Antibody variants against a fungal DRBM domain-containing protein

The target is a DRBM domain-containing protein from sordariomyceta, possibly a single domain of it.

Target sequence: MPSRAHSSSGSSASSTSSWQDRLEEICRGAQLMPPVFQIVSDRRGGRTAWSSRVTVYGQTLAARYWYDGKNLNNAREDAAECAIKWLGTVNDQPRYRSWGTWY

Starting antibody Fv, numbered sequentially along each chain: VH: QVQLVQSGAEVKKPGASVKVSCKASGYTSLVLFIHWVRQAPGQGLEWMGRIFEVINQPKYAPRLQDRVTMTRDTSTSTVYMELSSLRSEDTAVYYCARGAVLPLTPDMVWGQGTTVTVSS VL: DVVMTQSPLSLPVTLGQPASISCKSSQSLLSSDGYNYLNWFQQRPGQSPRRLIYKVSERDSGVPDRFSGSGSGTDFTLKISRVEAEDVGVYYCMQLLRYQFTFGQGTRLEIK

Co-folded model of the target and the binder:
Amino acid sequence: MPSRAHSSSGSSASSTSSWQDRLEEICRGAQLMPPVFQIVSDRRGGRTAWSSRVTVYGQTLAARYWYDGKNLNNAREDAAECAIKWLGTVNDQPRYRSWGTWY
Amino acid sequence: QVQLVQSGAEVKKPGASVKVSCKASGYTSLVLFIHWVRQAPGQGLEWMGRIFEVINQPKYAPRLQDRVTMTRDTSTSTVYMELSSLRSEDTAVYYCARGAVLPLTPDMVWGQGTTVTVSS
Amino acid sequence: DVVMTQSPLSLPVTLGQPASISCKSSQSLLSSDGYNYLNWFQQRPGQSPRRLIYKVSERDSGVPDRFSGSGSGTDFTLKISRVEAEDVGVYYCMQLLRYQFTFGQGTRLEIK
Repeated sequence: MPSRAHSSSGSSASSTSSWQDRLEEICRGAQLMPPVFQIVSDRRGGRTAWSSRVTVYGQTLAARYWYDGKNLNNAREDAAECAIKWLGTVNDQPRYRSWGTWY
Repeated sequence: QVQLVQSGAEVKKPGASVKVSCKASGYTSLVLFIHWVRQAPGQGLEWMGRIFEVINQPKYAPRLQDRVTMTRDTSTSTVYMELSSLRSEDTAVYYCARGAVLPLTPDMVWGQGTTVTVSS
Repeated sequence: DVVMTQSPLSLPVTLGQPASISCKSSQSLLSSDGYNYLNWFQQRPGQSPRRLIYKVSERDSGVPDRFSGSGSGTDFTLKISRVEAEDVGVYYCMQLLRYQFTFGQGTRLEIK
């Protein structure tokens, strides 16, 4: 269900690393399987909004926002950013186990 | 190959600050964590903290939390560790080291070390 | 905090003889993923530390097979089956299960 279109402009994926490129490098450096992206859609009132999920280290992370169909790469970038932020929290909590289990 | 090159030796007075740089080359410009570890003369290793370089997110050892700051400059692939309110006990070799996000990483690469001497 | 305690702190060894270093943690290092989060490091005189062993028993690239690690939970051991002159240095265990990562005090290995 589309709630808001994010006005994120599609910036170049040139020599500056995109979030997707960074996530792939992280997974390779940690000897994990490459990230797996899935595109998801939601149709309401004749309009379709798009988003993405990404699976990393057995965890599936969803993008924060919904995008129009011309901006699917932005959906994948959003999901990748979320996954990277999640990876940064692994082993941070005093009661945290390796995959985020709270006790 | 991944290399970490640190800034040169420093001599400081008590109460001053020191800022040590750690520059990554090769693939590590996209690396996950840079750790800082220090070693006082004749002593063991002490973990000071780490920074998740990609999102500029530091975490510090609680004993040093009030005095240590870790930052990054992505344009130069450089991470900095700044220690303020220096004391003679802060005299040590300061190392940066690359570690992955997950504990299963096969790699840990160390910088050459930076000697910081705090004396009046 | 997870406290890592090594013994002995000083280890004189005759060349060619075995050596054994104990590391005990104040909390279990066994995660729910089935792995123990314990590494071993070597620091030769005048050098930066070098990782020898990760995940208790996995040798790093270029580490001779005379080095082996074992243990689980709170008790871990680094063994050198036959000490060579190049093995002189200080050996550290480190836990990386819990934030803030902590080292043992170090074991100084010397040839007597």

All structures and effects on binding described here are computed estimates, and none has been tested by experiment.

The first variant combines H:F52W with L:R98P (H: and L: mark the antibody's heavy and light chains, and target residues have no prefix). It ranks worse than the starting design, which is kept. H:F52, in CDR-H2, rests against I84 and G88 on a target helix, while L:R98, in CDR-L3, only grazes N91, P94 and R95. The variant has no reliable modelled pose. Tryptophan may be too large for this stretch of helix, but its effect cannot be separated from that of the proline.

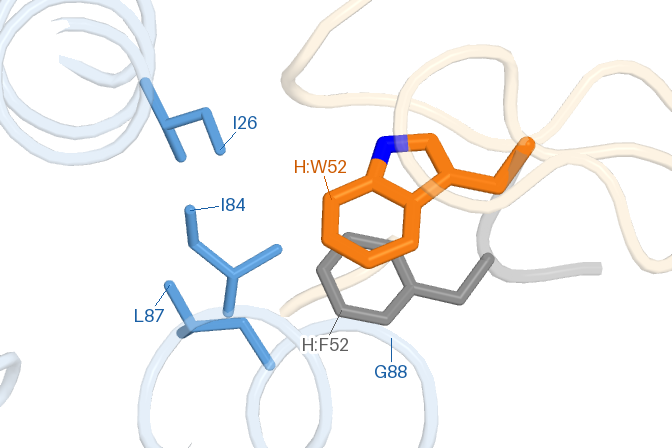
H:F52W near target I26, I84, L87 and G88, with the old side chain gray, the new one orange and target residues blue, as in all close-ups. Here and below, any dashes link polar atoms that lie close in one sampled model; the description keeps to bonds found in a majority of the models.

With H:L30N and L:S31D, the modelled interface improves, and both substitutions are carried forward. In CDR-H1, H:L30 lies against E25, whereas the asparagine only brushes R22. In CDR-L1, a serine without a steady partner becomes an aspartate that forms a salt bridge with R95. Elsewhere, H:S29 gains a hydrogen bond to E25, H:V31 meets R22, and H:K59 meets D92. The benefit could come from the new charge pair, from a resettling of CDR-H1, or from both.

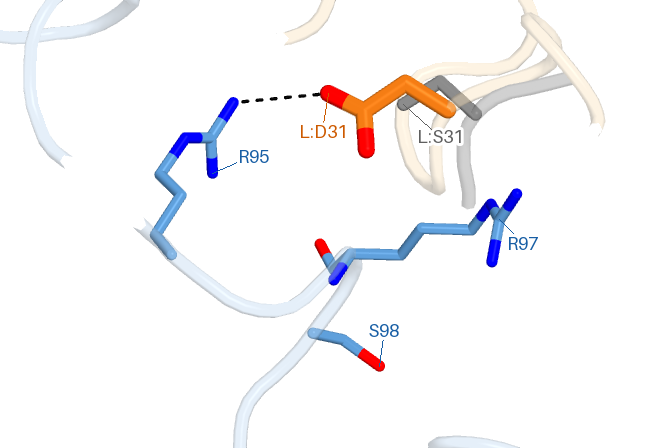
L:S31D beside target R95, R97 and S98.

H:S29R together with L:S32D ranks far worse than the best design so far. H:S29 supplies the hydrogen bond to E25, and L:S32 lies at the fringe of R97 and S98. Each new side chain is opposite in charge to a nearby target residue, yet the variant cannot be placed on the target with confidence. Complementary charge alone appears insufficient here.

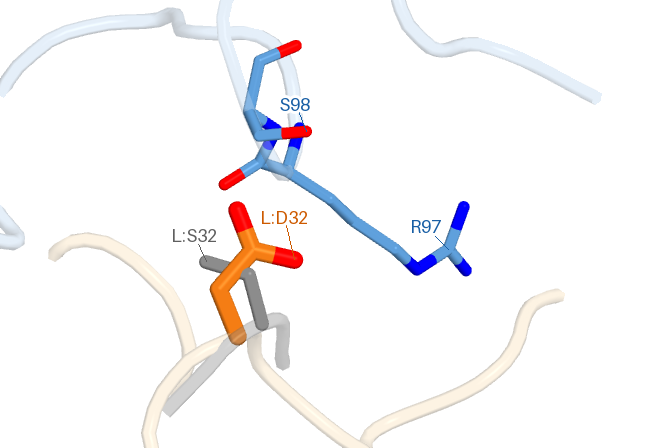
L:S32D near target R97 and S98, with the variant superimposed on the earlier design's pose.

The pair H:V54E and L:S28D also ranks far worse. H:V54, in CDR-H2, lies against R22, while L:S28, in CDR-L1, has no lasting contact. No dependable pose emerges for the variant. Arginine has a hydrocarbon stem as well as a charged tip, so one possibility is that valine suits a largely nonpolar spot where glutamate would be costly to bury.

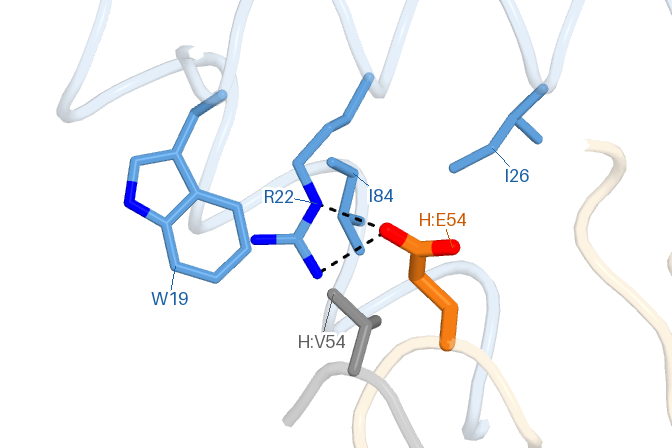
H:V54E among target W19, R22, I26 and I84.

The single substitution L:Y99G ranks far better and joins the best design so far. Tyrosine at this CDR-L3 position leans on D92 while its backbone forms a hydrogen bond with the backbone of N91. Glycine gives up the side-chain contact and keeps the bond. Meanwhile, L:R98 settles against Q93 and P94, and L:S32 gains a hydrogen bond to the R95 backbone. Removing the ring, or adding glycine's flexibility, probably lets the light chain fit the target loop more closely.

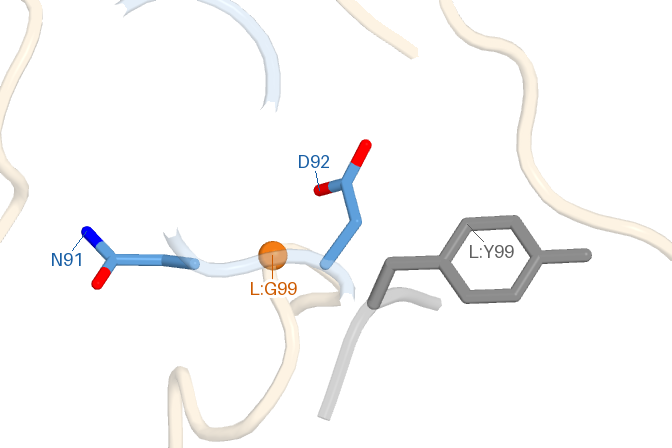
L:Y99G beside target N91 and D92, with the old binder superimposed on the new pose.

When H:S29D is combined with L:G99A, the modelled interface deteriorates sharply. The aspartate replaces a hydrogen bond to E25 with a negative charge close to that glutamate. The alanine touches D92 but lacks the backbone bond to N91. H:R50 takes over from H:K59 in a salt bridge with D92, H:L102 leaves A30, and L:S32 loses its bond to R95. Charge repulsion and crowding by the added methyl group are both plausible causes.

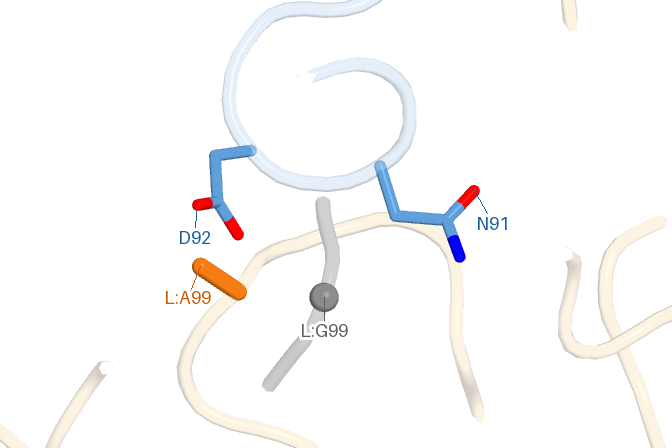
L:G99A next to target N91 and D92.

A variant carrying H:F52L and L:S32N ranks far worse. Leucine hardly reaches I84 and G88, which the phenylalanine ring covers. The asparagine preserves the hydrogen bond to the R95 backbone and adds contact with that residue, while H:R50 pairs with D92 and H:Q57 meets G88. Glycine leaves an open patch on a helix that suits a flat ring, so losing the phenylalanine is the likelier cause, although neither substitution is tested alone.

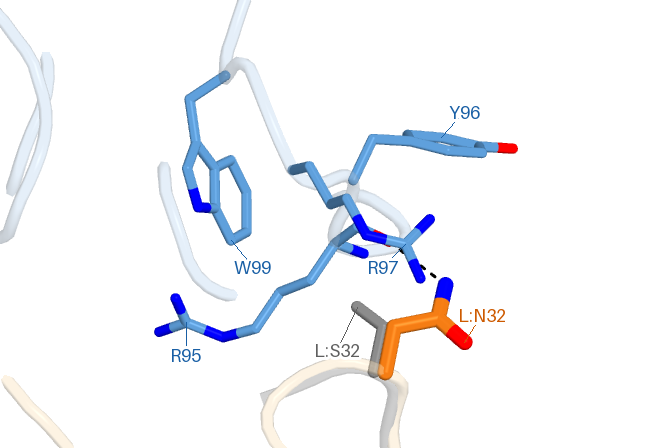
L:S32N with target R95, Y96, R97 and W99.

Introducing H:L102V and L:R98Q makes the modelled interface much worse. H:L102, in CDR-H3, reaches A30, L32 and Y57, but the shorter valine retains only Y57. L:R98 lies along D92, Q93 and P94 and shares a backbone hydrogen bond with N91, whereas glutamine merely skims D92, P94 and R97. The antibody shifts, and H:R50 again replaces H:K59 in the salt bridge with D92. Both original side chains may help hold the pose through their greater reach.

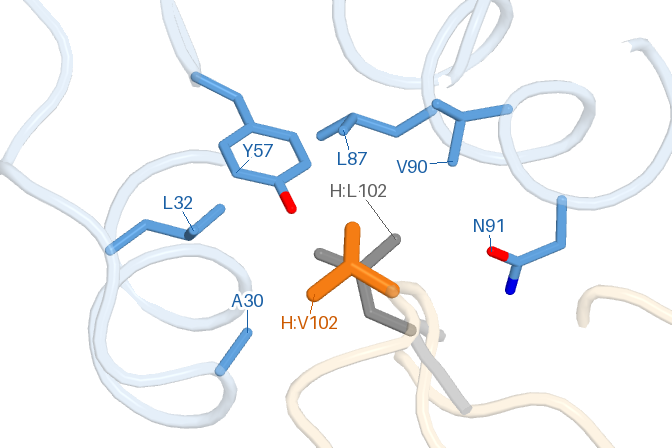
H:L102V among target A30, L32, Y57, L87, V90 and N91.

H:I55T with L:D31T ranks far worse. In CDR-H2, H:I55 contacts both W19 and K85, while the smaller, more polar threonine keeps only K85. L:D31 no longer has a steady contact in the best design so far, and its replacement makes none. The pose moves, separating H:V31 from E25, H:V54 from R22 and L:R98 from Q93, while H:R50 pairs with D92. Lost hydrophobic contact with W19 is a reasonable explanation, though removing a negative charge near an arginine-rich loop could contribute.

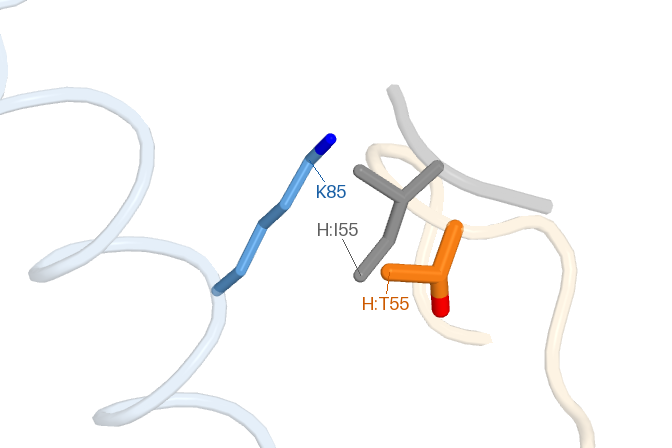
H:I55T near target K85, with the old binder overlaid on the new pose.

The substitutions H:R50L and L:S32M likewise give a far worse ranking. Both original residues form hydrogen bonds to the target backbone, H:R50 from CDR-H2 to G88, and L:S32 to R95. Leucine and methionine side chains cannot stand in as donors. That may explain the result, but the variant's pose is too uncertain to show what they do instead.

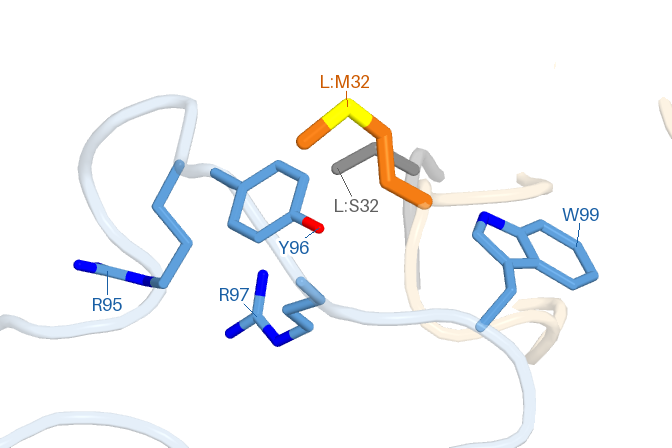
L:S32M near target R95, Y96, R97 and W99, with the variant overlaid on the earlier design's pose.

With H:F33S and H:K59H, the modelled interface deteriorates greatly. H:F33, in CDR-H1, is a second ring against G88, and H:K59, in CDR-H2, forms the salt bridge with D92. Serine offers little surface for packing, and histidine is shorter than lysine and mostly uncharged at neutral pH. Either loss could matter, and there is no trustworthy pose to distinguish them.

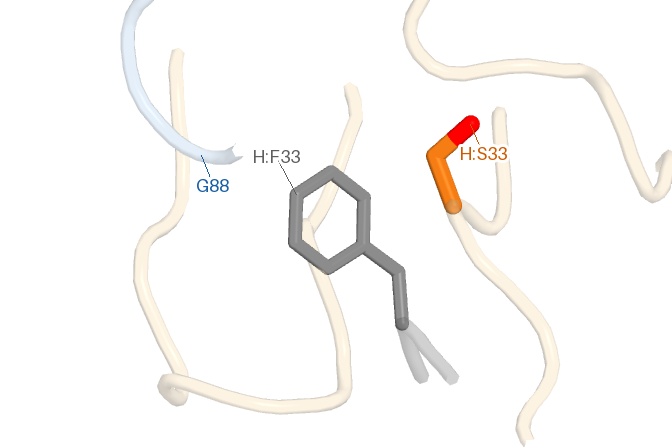
H:F33S beside target G88.

The CDR-H3 pair H:A100S and H:T105I ranks better, and both enter the best design so far. The serine lightly touches A30, where the alanine has no steady contact. Isoleucine rests on A30, as threonine does, and H:V101 gains a backbone hydrogen bond to N91. A fully nonpolar side chain may suit the methyl group of A30 better, or the pair may subtly reshape the loop. Neither substitution can be credited alone.

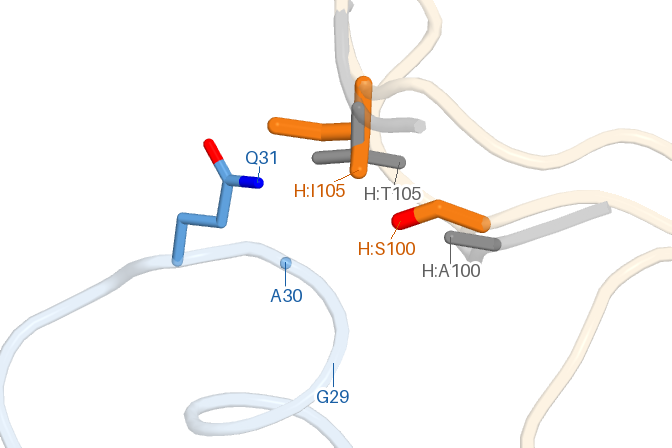
H:T105I and H:A100S near target G29, A30 and Q31.

Combining H:P103A with L:R98P produces a variant that ranks far worse. H:P103, in CDR-H3, sits against N91, which alanine scarcely reaches. The new light-chain proline keeps the arginine's contacts with D92, Q93 and P94. The pose shifts, however: H:R50 pairs with D92 and H:V101 meets L87, but H:S29 loses its bond to E25 and H:V31 leaves R22 and E25. Because proline restricts the backbone, removing one and adding another may alter loop shapes enough to disturb distant contacts.

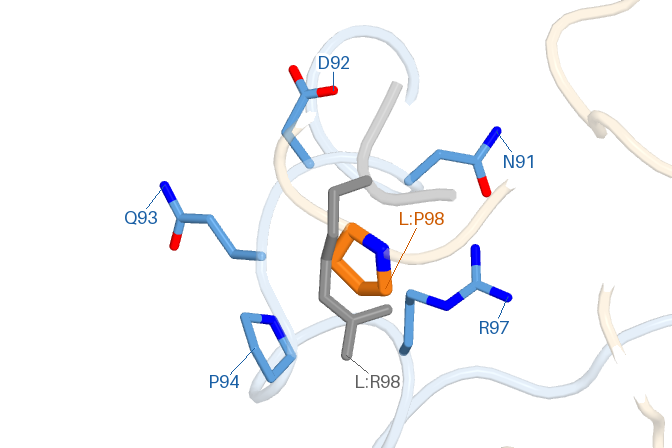
L:R98P with target N91, D92, Q93, P94 and R97.

On its own, H:P103R ranks far worse. Arginine maintains the contact with N91 and even adds a hydrogen bond to it, so the contacts do not explain the outcome. Proline may matter for the shape it gives CDR-H3, an inference that also fits the alanine variant.

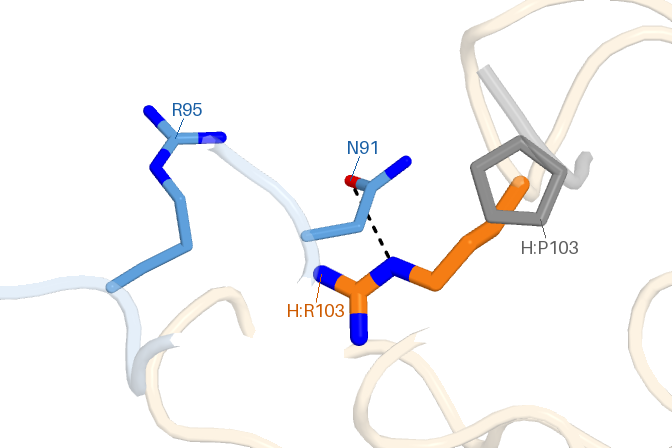
H:P103R beside target N91 and R95.

The modelled interface deteriorates severely with H:R50T and H:L102I. In the best design so far, H:R50 bonds to the G88 backbone and H:L102 nestles against A30 and L32. The variant yields no reliable pose. Threonine is probably too short to replace the arginine, and isoleucine, though the same size as leucine, branches nearer the backbone and may fit differently.

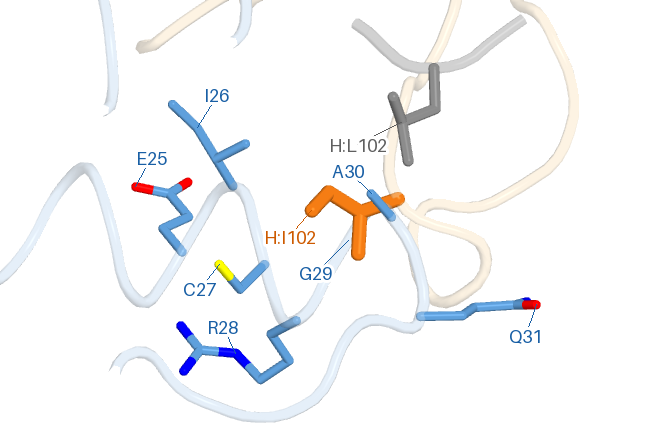
H:L102I near target residues E25 through Q31, with the variant superimposed on the earlier design's pose.

H:V31I paired with H:V54T ranks far worse. H:V31, in CDR-H1, fits against R22, E25 and I26 along a helix, yet the larger isoleucine makes no steady contact. H:V54 touches W19 and R22, whereas threonine keeps R22 and exchanges W19 for I26. The first site may be sensitive to size and the second to polarity, which would agree with the earlier variant containing H:V54E.

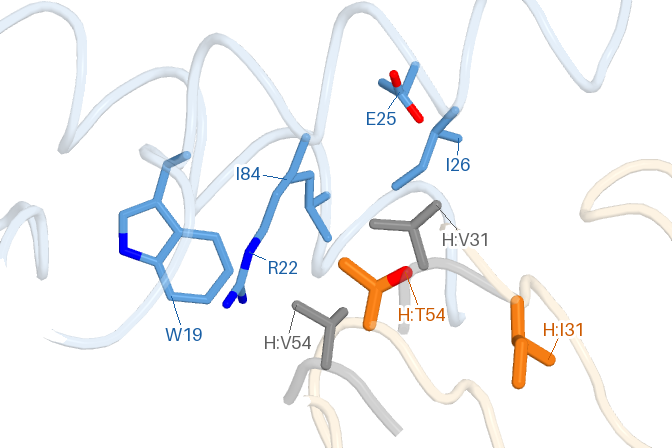
H:V54T and H:V31I among target W19, R22, E25, I26 and I84.

The lone substitution H:Q57S, in CDR-H2, ranks far worse and leaves the pose uncertain. The glutamine makes only glancing contact with K85, G88 and T89, too little to account for so large an effect. It may instead support the conformation of its own loop.

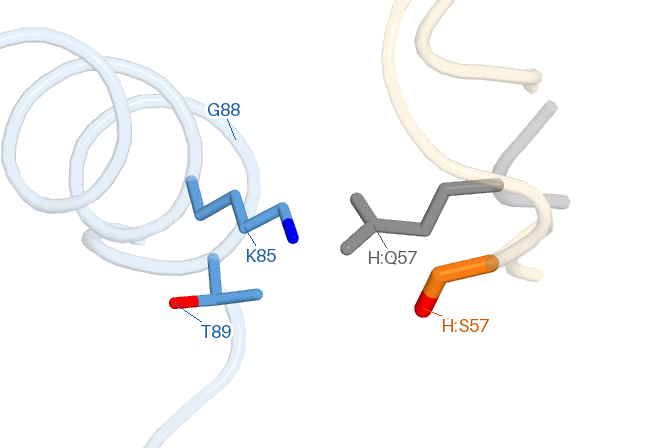
H:Q57S near target K85, G88 and T89.

The best design overall carries H:L30N, H:A100S, H:T105I, L:S31D and L:Y99G. It ranks far better than the starting design, and its interface is predicted with moderate confidence.

Final sequence: VH: QVQLVQSGAEVKKPGASVKVSCKASGYTSNVLFIHWVRQAPGQGLEWMGRIFEVINQPKYAPRLQDRVTMTRDTSTSTVYMELSSLRSEDTAVYYCARGSVLPLIPDMVWGQGTTVTVSS VL: DVVMTQSPLSLPVTLGQPASISCKSSQSLLDSDGYNYLNWFQQRPGQSPRRLIYKVSERDSGVPDRFSGSGSGTDFTLKISRVEAEDVGVYYCMQLLRGQFTFGQGTRLEIK

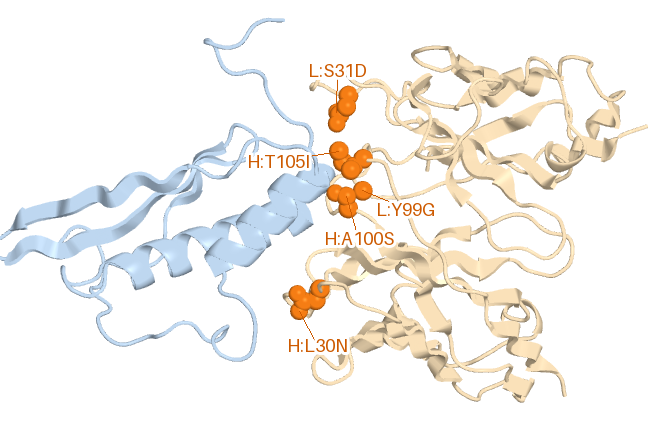
The whole final complex, with the target pale blue, the binder pale orange and side chains that differ from the start shown as orange spheres.

Against the target's helices, the predictions favor closely fitted nonpolar side chains. Phenylalanines at H:33 and H:52 cover G88, with the latter also reaching I26 and I84. H:V31, H:V54 and H:I55 cover the surface formed by W19, R22, E25, I26 and K85. In CDR-H3, H:L102 and H:I105 meet the patch around A30, and H:P103 rests on N91.

The favored polar contacts are a small, neutral hydrogen-bonding residue at H:29 for E25, arginine at H:50 for the G88 backbone, lysine at H:59 for D92, and serine at L:32 for the R95 backbone. N91 takes backbone hydrogen bonds from H:V101 and L:G99, while L:R98 lies along D92 to P94. Glycine at L:99, proline at H:103 and glutamine at H:57 have the support of single substitutions, whereas the other preferences are inferred from paired substitutions and modelled contacts.

The predictions argue against a side chain at L:99, a charge at H:29, polar replacements facing W19, and casual changes of size or branching at the fitted hydrophobic positions. They also give little reason to pursue a salt bridge for its own sake, since the one between H:R50 and D92 recurs in variants that rank far worse.